Side-chain substitutions in a nanobody against Mycoplasmoides dUTP diphosphatase

Target, dUTP diphosphatase from Mycoplasmoides: MSKIITWDLSPLLIEQSKLDLYIHTKKNTNYQITWHQRLVALFVELNELANETKCFKYWSNNKKIDLTKVLEEYIDSLHFCLSLILYYQLPSQISFQLVEKLDDSQLSEKFLELNLSLQKTTCATTFNSWLQKFLELSYQLGFDQKKVFDKYYEKCQINFSRQDNNY

Starting nanobody, numbered sequentially along the chain: EVQLVESGGGLVQPGGSLRLSCAASDYISNVISMGWYRQAPGKGREFVAAILGTGTTLYADSVKGRFTISRDNSKNTVYLQMNSLRAEDTAVYYCAASVLNGTYRQYWGQGTQVTVSS

Here is the predicted structure of the unmutated complex.
Amino acid sequence: MSKIITWDLSPLLIEQSKLDLYIHTKKNTNYQITWHQRLVALFVELNELANETKCFKYWSNNKKIDLTKVLEEYIDSLHFCLSLILYYQLPSQISFQLVEKLDDSQLSEKFLELNLSLQKTTCATTFNSWLQKFLELSYQLGFDQKKVFDKYYEKCQINFSRQDNNY
Amino acid sequence: EVQLVESGGGLVQPGGSLRLSCAASDYISNVISMGWYRQAPGKGREFVAAILGTGTTLYADSVKGRFTISRDNSKNTVYLQMNSLRAEDTAVYYCAASVLNGTYRQYWGQGTQVTVSS
């Protein structure tokens, strides 16, 4: 049966805001100047995620899926999602449908849908609707809230370290 | 709603010093950062300095070494000590606070004028 679940993104948004301020300070920029670059980055990371799932490779007989890399790419997309939540000032709690893991054909269709609908996000409301579908993707890939949050914190510490070294 | 009140602006000669203060009208919980931005005539608002909830400080390159941000934890007040002031520092200085309480919000003060002129 269809079930609604709610994630409280507050702890992630706090960390993302600190990272964004750190980067904005180092690069002398802000959300208003960079929103389109963030959106392009989200498109890029979303499709790097699709690449790691290998869902579109219908010609391959034995796909070797590295779930650690898939999760890493999901988190890279999530970083830009969280930045856009901050930019749009969206609520920290978000509800979406609990969904089952998808097979390759269903995942391929999901990535097409996400790409097309992301292109149509023009405001907070349309981005929030897209974001719900992106969070559904976590479960469709087989990742629960704990896995996503734990991996986010790990990646966030790496990103702070890179900024300290002027990357 | 949070209200931020700046004070300490004024007219100084080049090489002089000013200390800006920013006080929240009410206690602020869930503050991620507080800081200062400035806007010179005909220019956009630019970042000056910030202090994070952890105490970490960040500075724009143009003010690094001359400005110091600090915080009074007991009063939710942030200070900007501005030394070795230059004409290019002339601007309206705005206090800002980033808060997450159900929704991410950035609050702004009304601004205080700093003028560096001989």

All structures and outcomes described here were predicted by computation, and none was measured in an experiment.

Mutant 1. Gly102Leu changed a CDR3 residue whose backbone hydrogen-bonded to Ser92 in a target loop, including a backbone-to-backbone bond. Predicted binding was far weaker than for the starting design, which remained the running best. The mutant could not be placed reliably on the target. Glycine probably allows a close approach or a backbone shape that leucine cannot match.

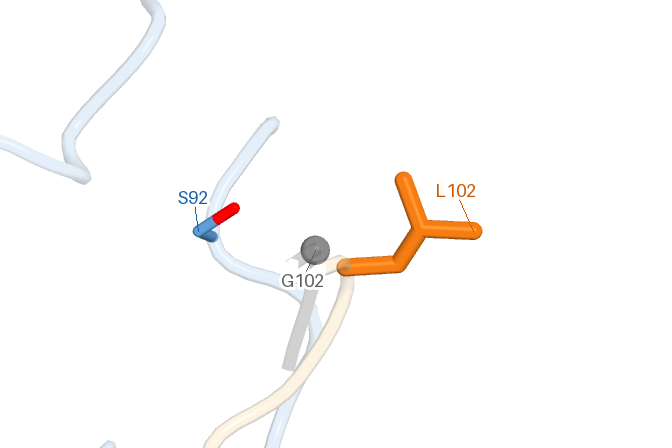
Gly102Leu beside target Ser92, with the old side chain in gray, the new one in orange and target residues in blue. Here and below, any dashes link polar atoms that lie close in one sampled model; the text goes by what most predictions agree on, which may be fewer bonds.

Mutant 2. Leu100Asn replaced a CDR3 leucine that lay against Ser10 and Ile14 on a target helix. Computed binding went down sharply, and no dependable binding position emerged. Asparagine is close to leucine in size but polar, so the loss suggests that this site needs a nonpolar partner for Ile14.

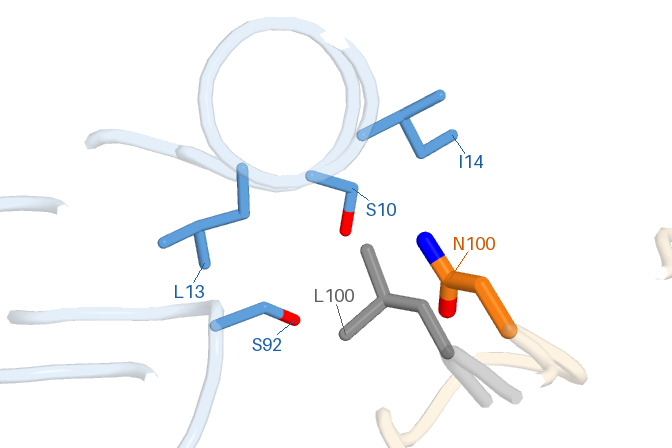
Leu100Asn overlaid on the earlier pose, near target Ser10, Leu13, Ile14 and Ser92.

Mutant 3. Leu58Tyr/Leu100Tyr put aromatic rings at two sites. Leu58, in CDR2, had rested on the target's helical Leu21 and Tyr22, and Leu100 on Ser10 and Ile14. Predicted affinity was much lower, and the arrangement of the complex was uncertain. Either ring might have crowded its site, but this mutant alone could not show which.

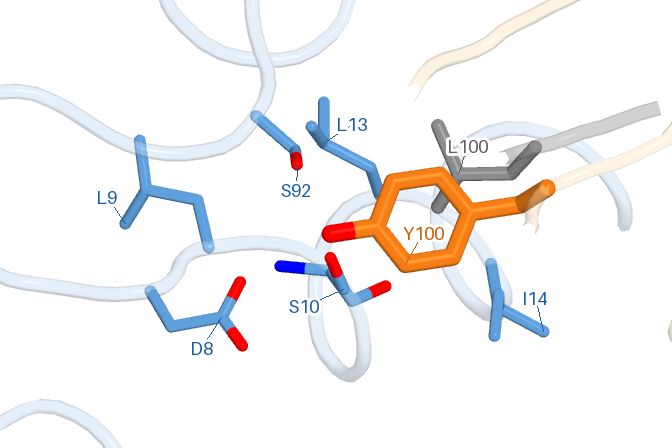
Leu100Tyr overlaid on the earlier pose, with target Ser10, Leu13 and Ile14 among its neighbors.

Mutant 4. Ile32Arg/Leu58Trp altered the CDR1 isoleucine that touched target Ile14 and Ser17, along with the leucine on Leu21 and Tyr22. Predicted binding was weaker than for the running best, with no trustworthy pose. Arginine may have put a charge on a nonpolar patch near the target's Lys18, or tryptophan may have been too bulky. The two effects could not be separated.

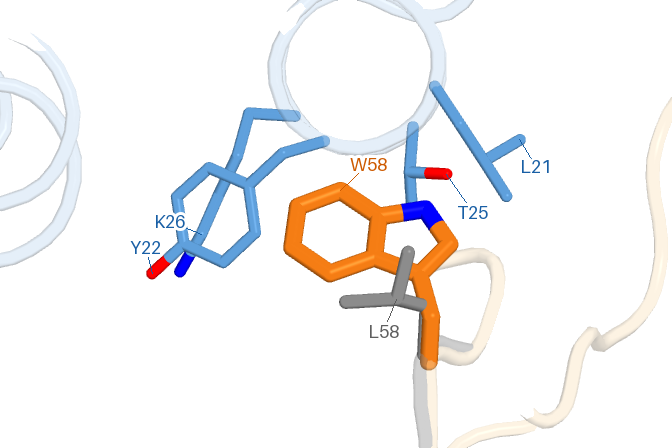
Leu58Trp overlaid on the earlier pose, beside target Leu21, Tyr22, Thr25 and Lys26.

Mutant 5. Tyr104Ile exchanged the CDR3 ring that leaned on the target's helical Leu86 for a branched aliphatic side chain. The result was a large drop in predicted affinity, and the nanobody had no well-defined position. Isoleucine is hydrophobic, so nonpolar character alone seemed insufficient. The reach, flat face or hydroxyl of tyrosine may have mattered.

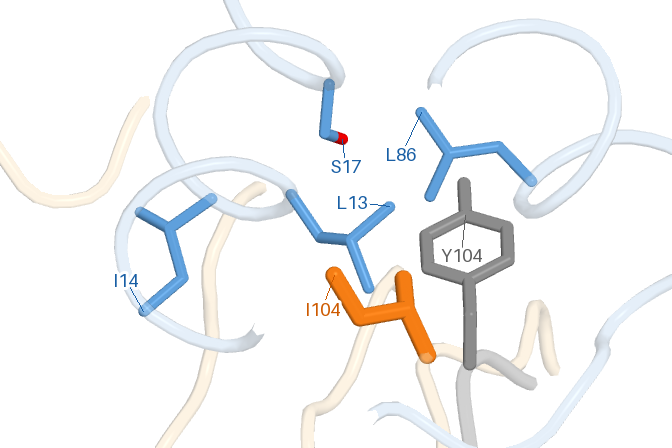
Tyr104Ile with target Leu13, Ile14, Ser17 and Leu86.

Mutant 6. Thr103Leu enlarged a CDR3 residue that sat against Gln89 in a target loop. Computed binding went down, and the new contacts could not be assigned with confidence. Threonine is compact and branches at its beta carbon, whereas leucine branches farther out and may have fitted poorly against the loop.

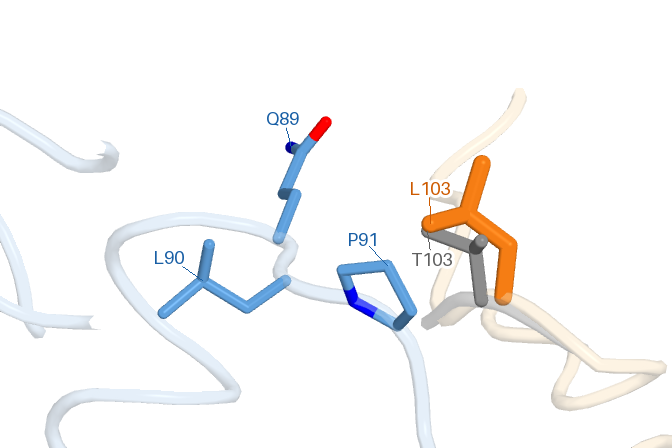
Thr103Leu next to target Gln89, Leu90 and Pro91.

Mutant 7. Tyr59Asn shortened a CDR2 residue that only grazed the target's Thr25. Predicted affinity was lower, and the binding position became doubtful. So light a contact does not explain the result, though the tyrosine may have supported the nanobody's own structure.

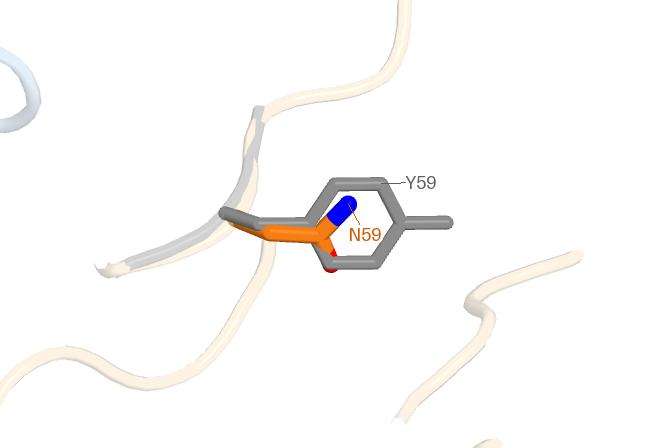
Tyr59Asn overlaid on the earlier pose, with no target residue close enough to be drawn.

Mutant 8. Ile32His/Leu58Tyr changed the isoleucine on target Ile14 and Ser17 and the leucine on Leu21 and Tyr22. Predicted binding was much weaker, and no reliable complex was obtained, so the starting design was still the running best. A polar histidine ring might be a poor partner for Ile14, although the paired substitution left the cause open.

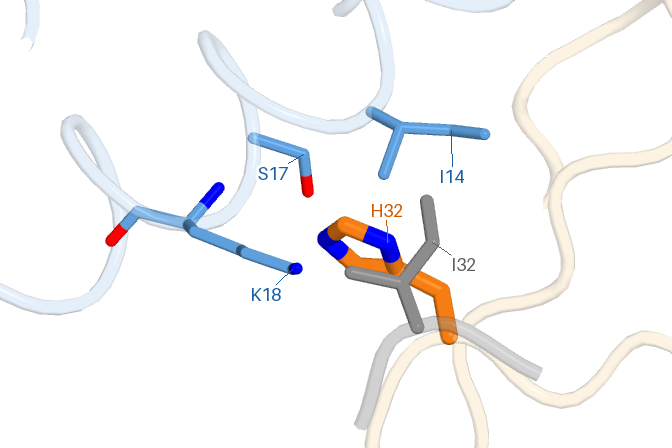
Ile32His overlaid on the earlier pose, facing target Ile14, Ser17 and Lys18.

Mutant 9. Leu58Tyr was made by itself, at the CDR2 site touching target Leu21 and Tyr22. Computed binding went up substantially, and this mutant became the running best. Tyrosine kept the same partners, and its broad ring probably covered them more fully. The result also implicated Leu100Tyr and Ile32His in the losses of mutants 3 and 8. A favorable substitution can be hidden by the one made alongside it.

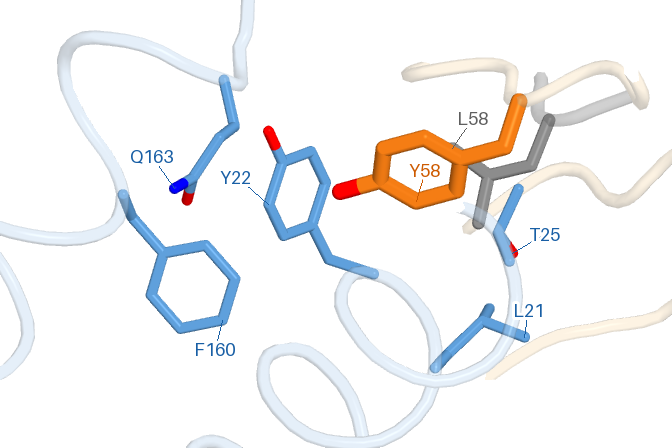
Leu58Tyr among target Leu21, Tyr22, Thr25, Phe160 and Gln163.

Mutant 10. Met34Thr/Tyr58Phe changed a CDR1 methionine with no lasting target contact and removed the hydroxyl from the ring on Leu21 and Tyr22. Relative to the new running best, predicted affinity was far lower. Phe58 still met both target residues and Thr34 had no lasting contact either, so the contacts offered no explanation. The hydroxyl may have mattered, or the normally inward-facing methionine may have helped to hold the loops in shape.

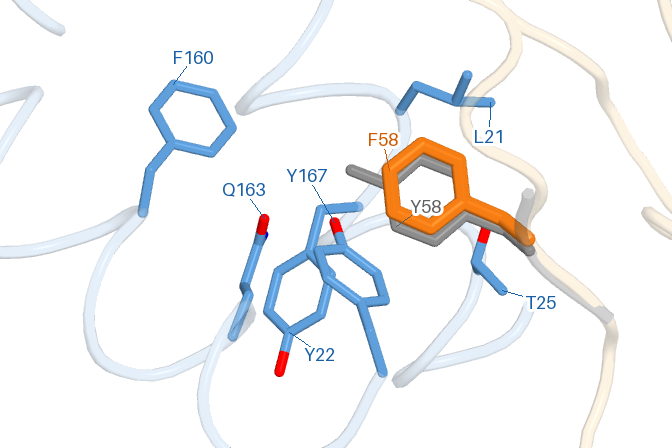
Tyr58Phe with nearby target residues, including Leu21, Tyr22, Phe160 and Gln163.

Mutant 11. Gln106Glu placed a negative charge on a CDR3 residue that just brushed target Gln89. Predicted binding was stronger, and the substitution joined Tyr58 in the running best. Glu106 lightly touched both Gln89 and Tyr31 of the target, while the nanobody's Thr103 lost its packing against Pro91. These small shifts did not clearly account for the gain, and a broader electrostatic effect was only a possibility.

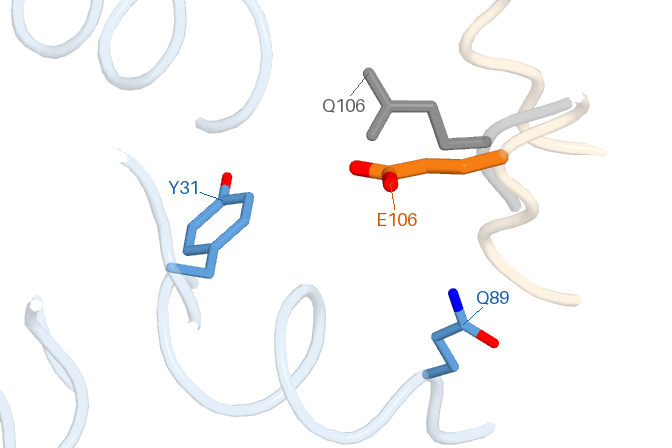
Gln106Glu near target Tyr31 and Gln89.

Mutant 12. Thr56Arg/Thr103Val replaced two threonines. Thr56, in CDR2, had no persistent target contact, and Thr103 by now only skimmed the loop residues Gln89, Leu90 and Pro91. Predicted affinity was higher, so both substitutions were carried into the running best. Arg56 formed a salt bridge with the target's helical Asp164 and Val103 settled against Gln89, although the nanobody's Ala50 lost contact with Leu21. The long, positive arginine could reach an acidic partner, and valine, unlike the earlier leucine, preserved threonine's shape. Either or both may have produced the gain.

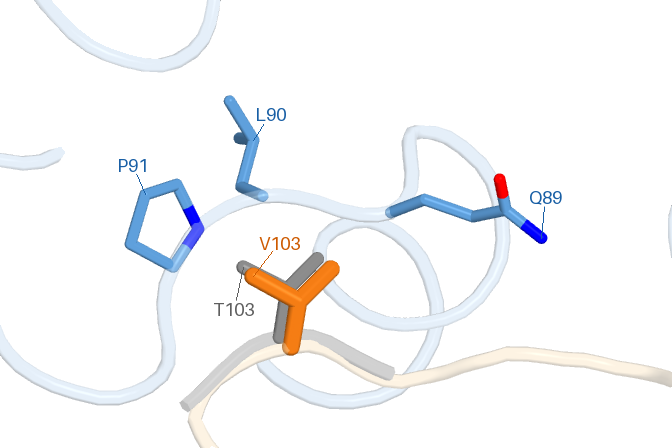
Thr103Val alongside target Gln89, Leu90 and Pro91.

Mutant 13. Tyr104Glu put an acidic side chain in place of the ring on target Leu86. Computed binding went down steeply from that of the running best, leaving no credible pose. As with isoleucine, the aromatic surface was gone, and holding a charge against leucine would probably add a further cost.

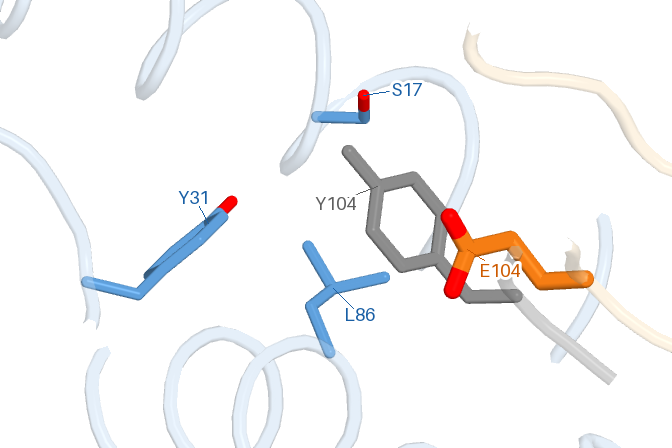
Tyr104Glu overlaid on the earlier pose, near target Ser17, Tyr31 and Leu86.

Mutant 14. Leu100Val/Tyr104Arg shortened the CDR3 side chain on target Ser10 and Ile14 and gave a positive charge to the one on Leu86. Predicted binding was far weaker, and the nanobody's placement was unresolved. Valine may have fallen short of the helix, and arginine lacked the ring that position 104 seemed to need. Neither could be blamed individually.

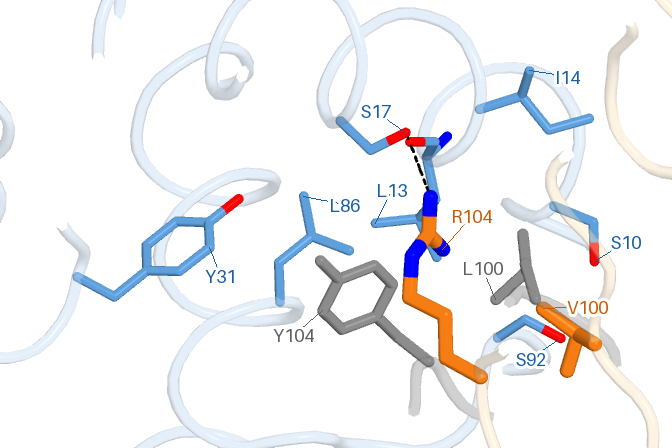
Leu100Val/Tyr104Arg with surrounding target residues, including Ser10, Ile14, Tyr31 and Leu86.

Mutant 15. Tyr58Gly removed the CDR2 side chain that, in the running best, lay mainly on target Tyr22. Predicted affinity was much lower. Gly58 made no sustained contact, and the salt bridge from Arg56 to the target's Asp164 also disappeared. The tyrosine therefore seemed to supply packing of its own while helping to keep the nearby arginine in position.

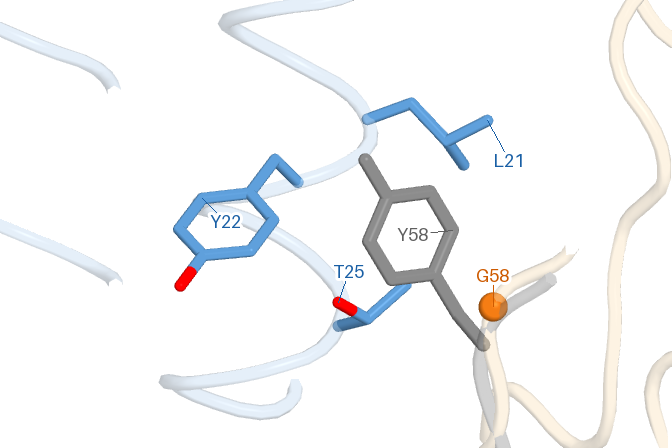
Tyr58Gly opposite target Leu21, Tyr22 and Thr25.

Mutant 16. Ile32Tyr/Gly102Ser enlarged two residues. Ile32 was nestled against target Ile14, Ser17 and Lys18, and Gly102 hydrogen-bonded through its backbone to Ser92. Computed binding went down by a large margin, with no convincing model of the complex. Tyrosine may have crowded the helix, or even serine may have been too much for the glycine site. Both readings fitted the earlier mutants, and this pair did not distinguish them.

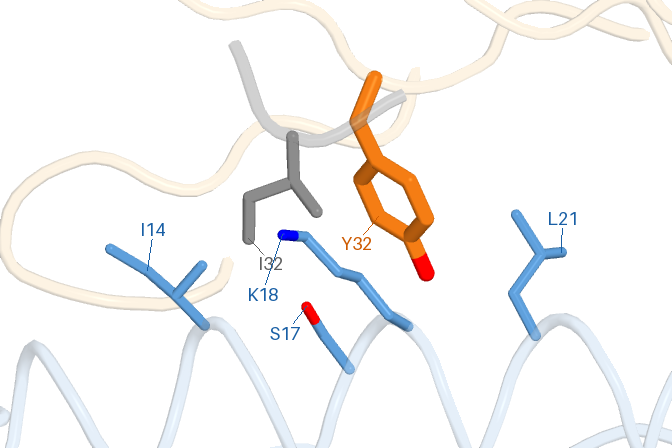
Ile32Tyr beside target Ile14, Ser17, Lys18 and Leu21.

Mutant 17. Leu52Asn made a polar residue of the CDR2 leucine that rested on the target's helical Lys18. Predicted binding was weaker. Asn52 kept only a faint contact with the lysine, and the return of packing between the nanobody's Ala50 and target Leu21 did not compensate. Lysine has a long hydrocarbon stem beneath its charged tip, which leucine probably covered better than asparagine could.

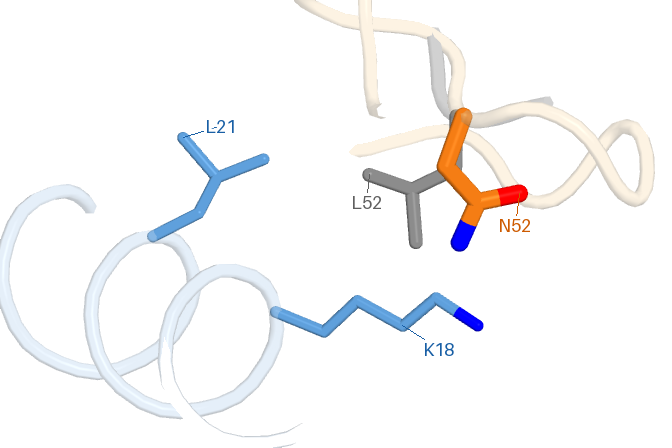
Leu52Asn with target Lys18 and Leu21.

Mutant 18. Tyr58Trp/Leu100Ala enlarged the ring on target Tyr22 and trimmed the side chain on Ser10 and Ile14. Predicted affinity was far lower than for the running best, and no pose could be trusted. Alanine would give up most of leucine's nonpolar surface, and tryptophan might not fit where tyrosine did. Tryptophan was never tried alone at position 58, so its share of the loss remained unknown.

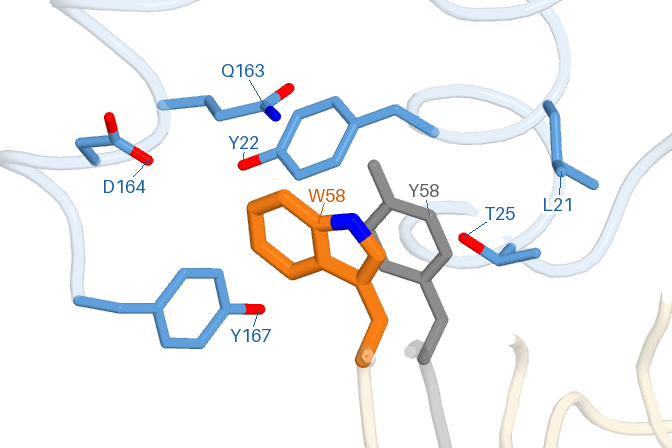
Tyr58Trp overlaid on the earlier pose, with target residues including Leu21, Tyr22 and Asp164.

The best design overall was mutant 12, which carried Thr56Arg/Leu58Tyr/Thr103Val/Gln106Glu. Its predicted binding was far stronger than that of the starting nanobody, and its interface was modelled with confidence.

Final sequence: EVQLVESGGGLVQPGGSLRLSCAASDYISNVISMGWYRQAPGKGREFVAAILGTGRTYYADSVKGRFTISRDNSKNTVYLQMNSLRAEDTAVYYCAASVLNGVYREYWGQGTQVTVSS

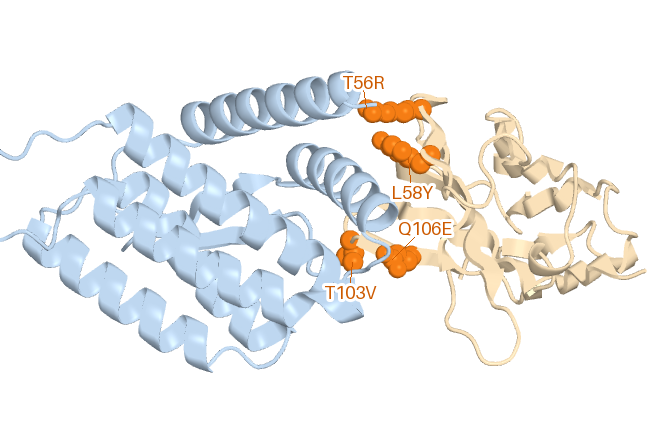
The whole final complex, with the target in pale blue, the nanobody in pale orange and the side chains that differ from the start as orange spheres.

Against this target, the predictions favored close, mostly nonpolar packing along the helical surface from Ser10 to Thr25. On the nanobody, that meant Leu100 against Ser10 and Ile14, Ile32 against Ile14, Ser17 and Lys18, and Leu52 against Lys18. Tyrosine at position 58, facing target Tyr22, gave the clearest gain. The framework residue Phe47 covered target Thr25 but was never varied.

Around the target's Leu86 to Ser92 segment, the predictions favored glycine at nanobody position 102 for backbone bonding to Ser92, a compact beta-branched residue at 103 against Gln89, and tyrosine at 104 on Leu86. The preferred charges were an arginine at 56 reaching target Asp164, tested only together with Val103, and a glutamate at 106, whose benefit was unexplained.

The predictions argued against replacing Leu52 or Leu100 with a polar residue, putting bulk at 102, lengthening 103 to leucine, or losing the ring at 58, 59 or 104. Every mutant that changed Ile32 or resized Leu100 also had weaker predicted binding, although that evidence came from paired substitutions.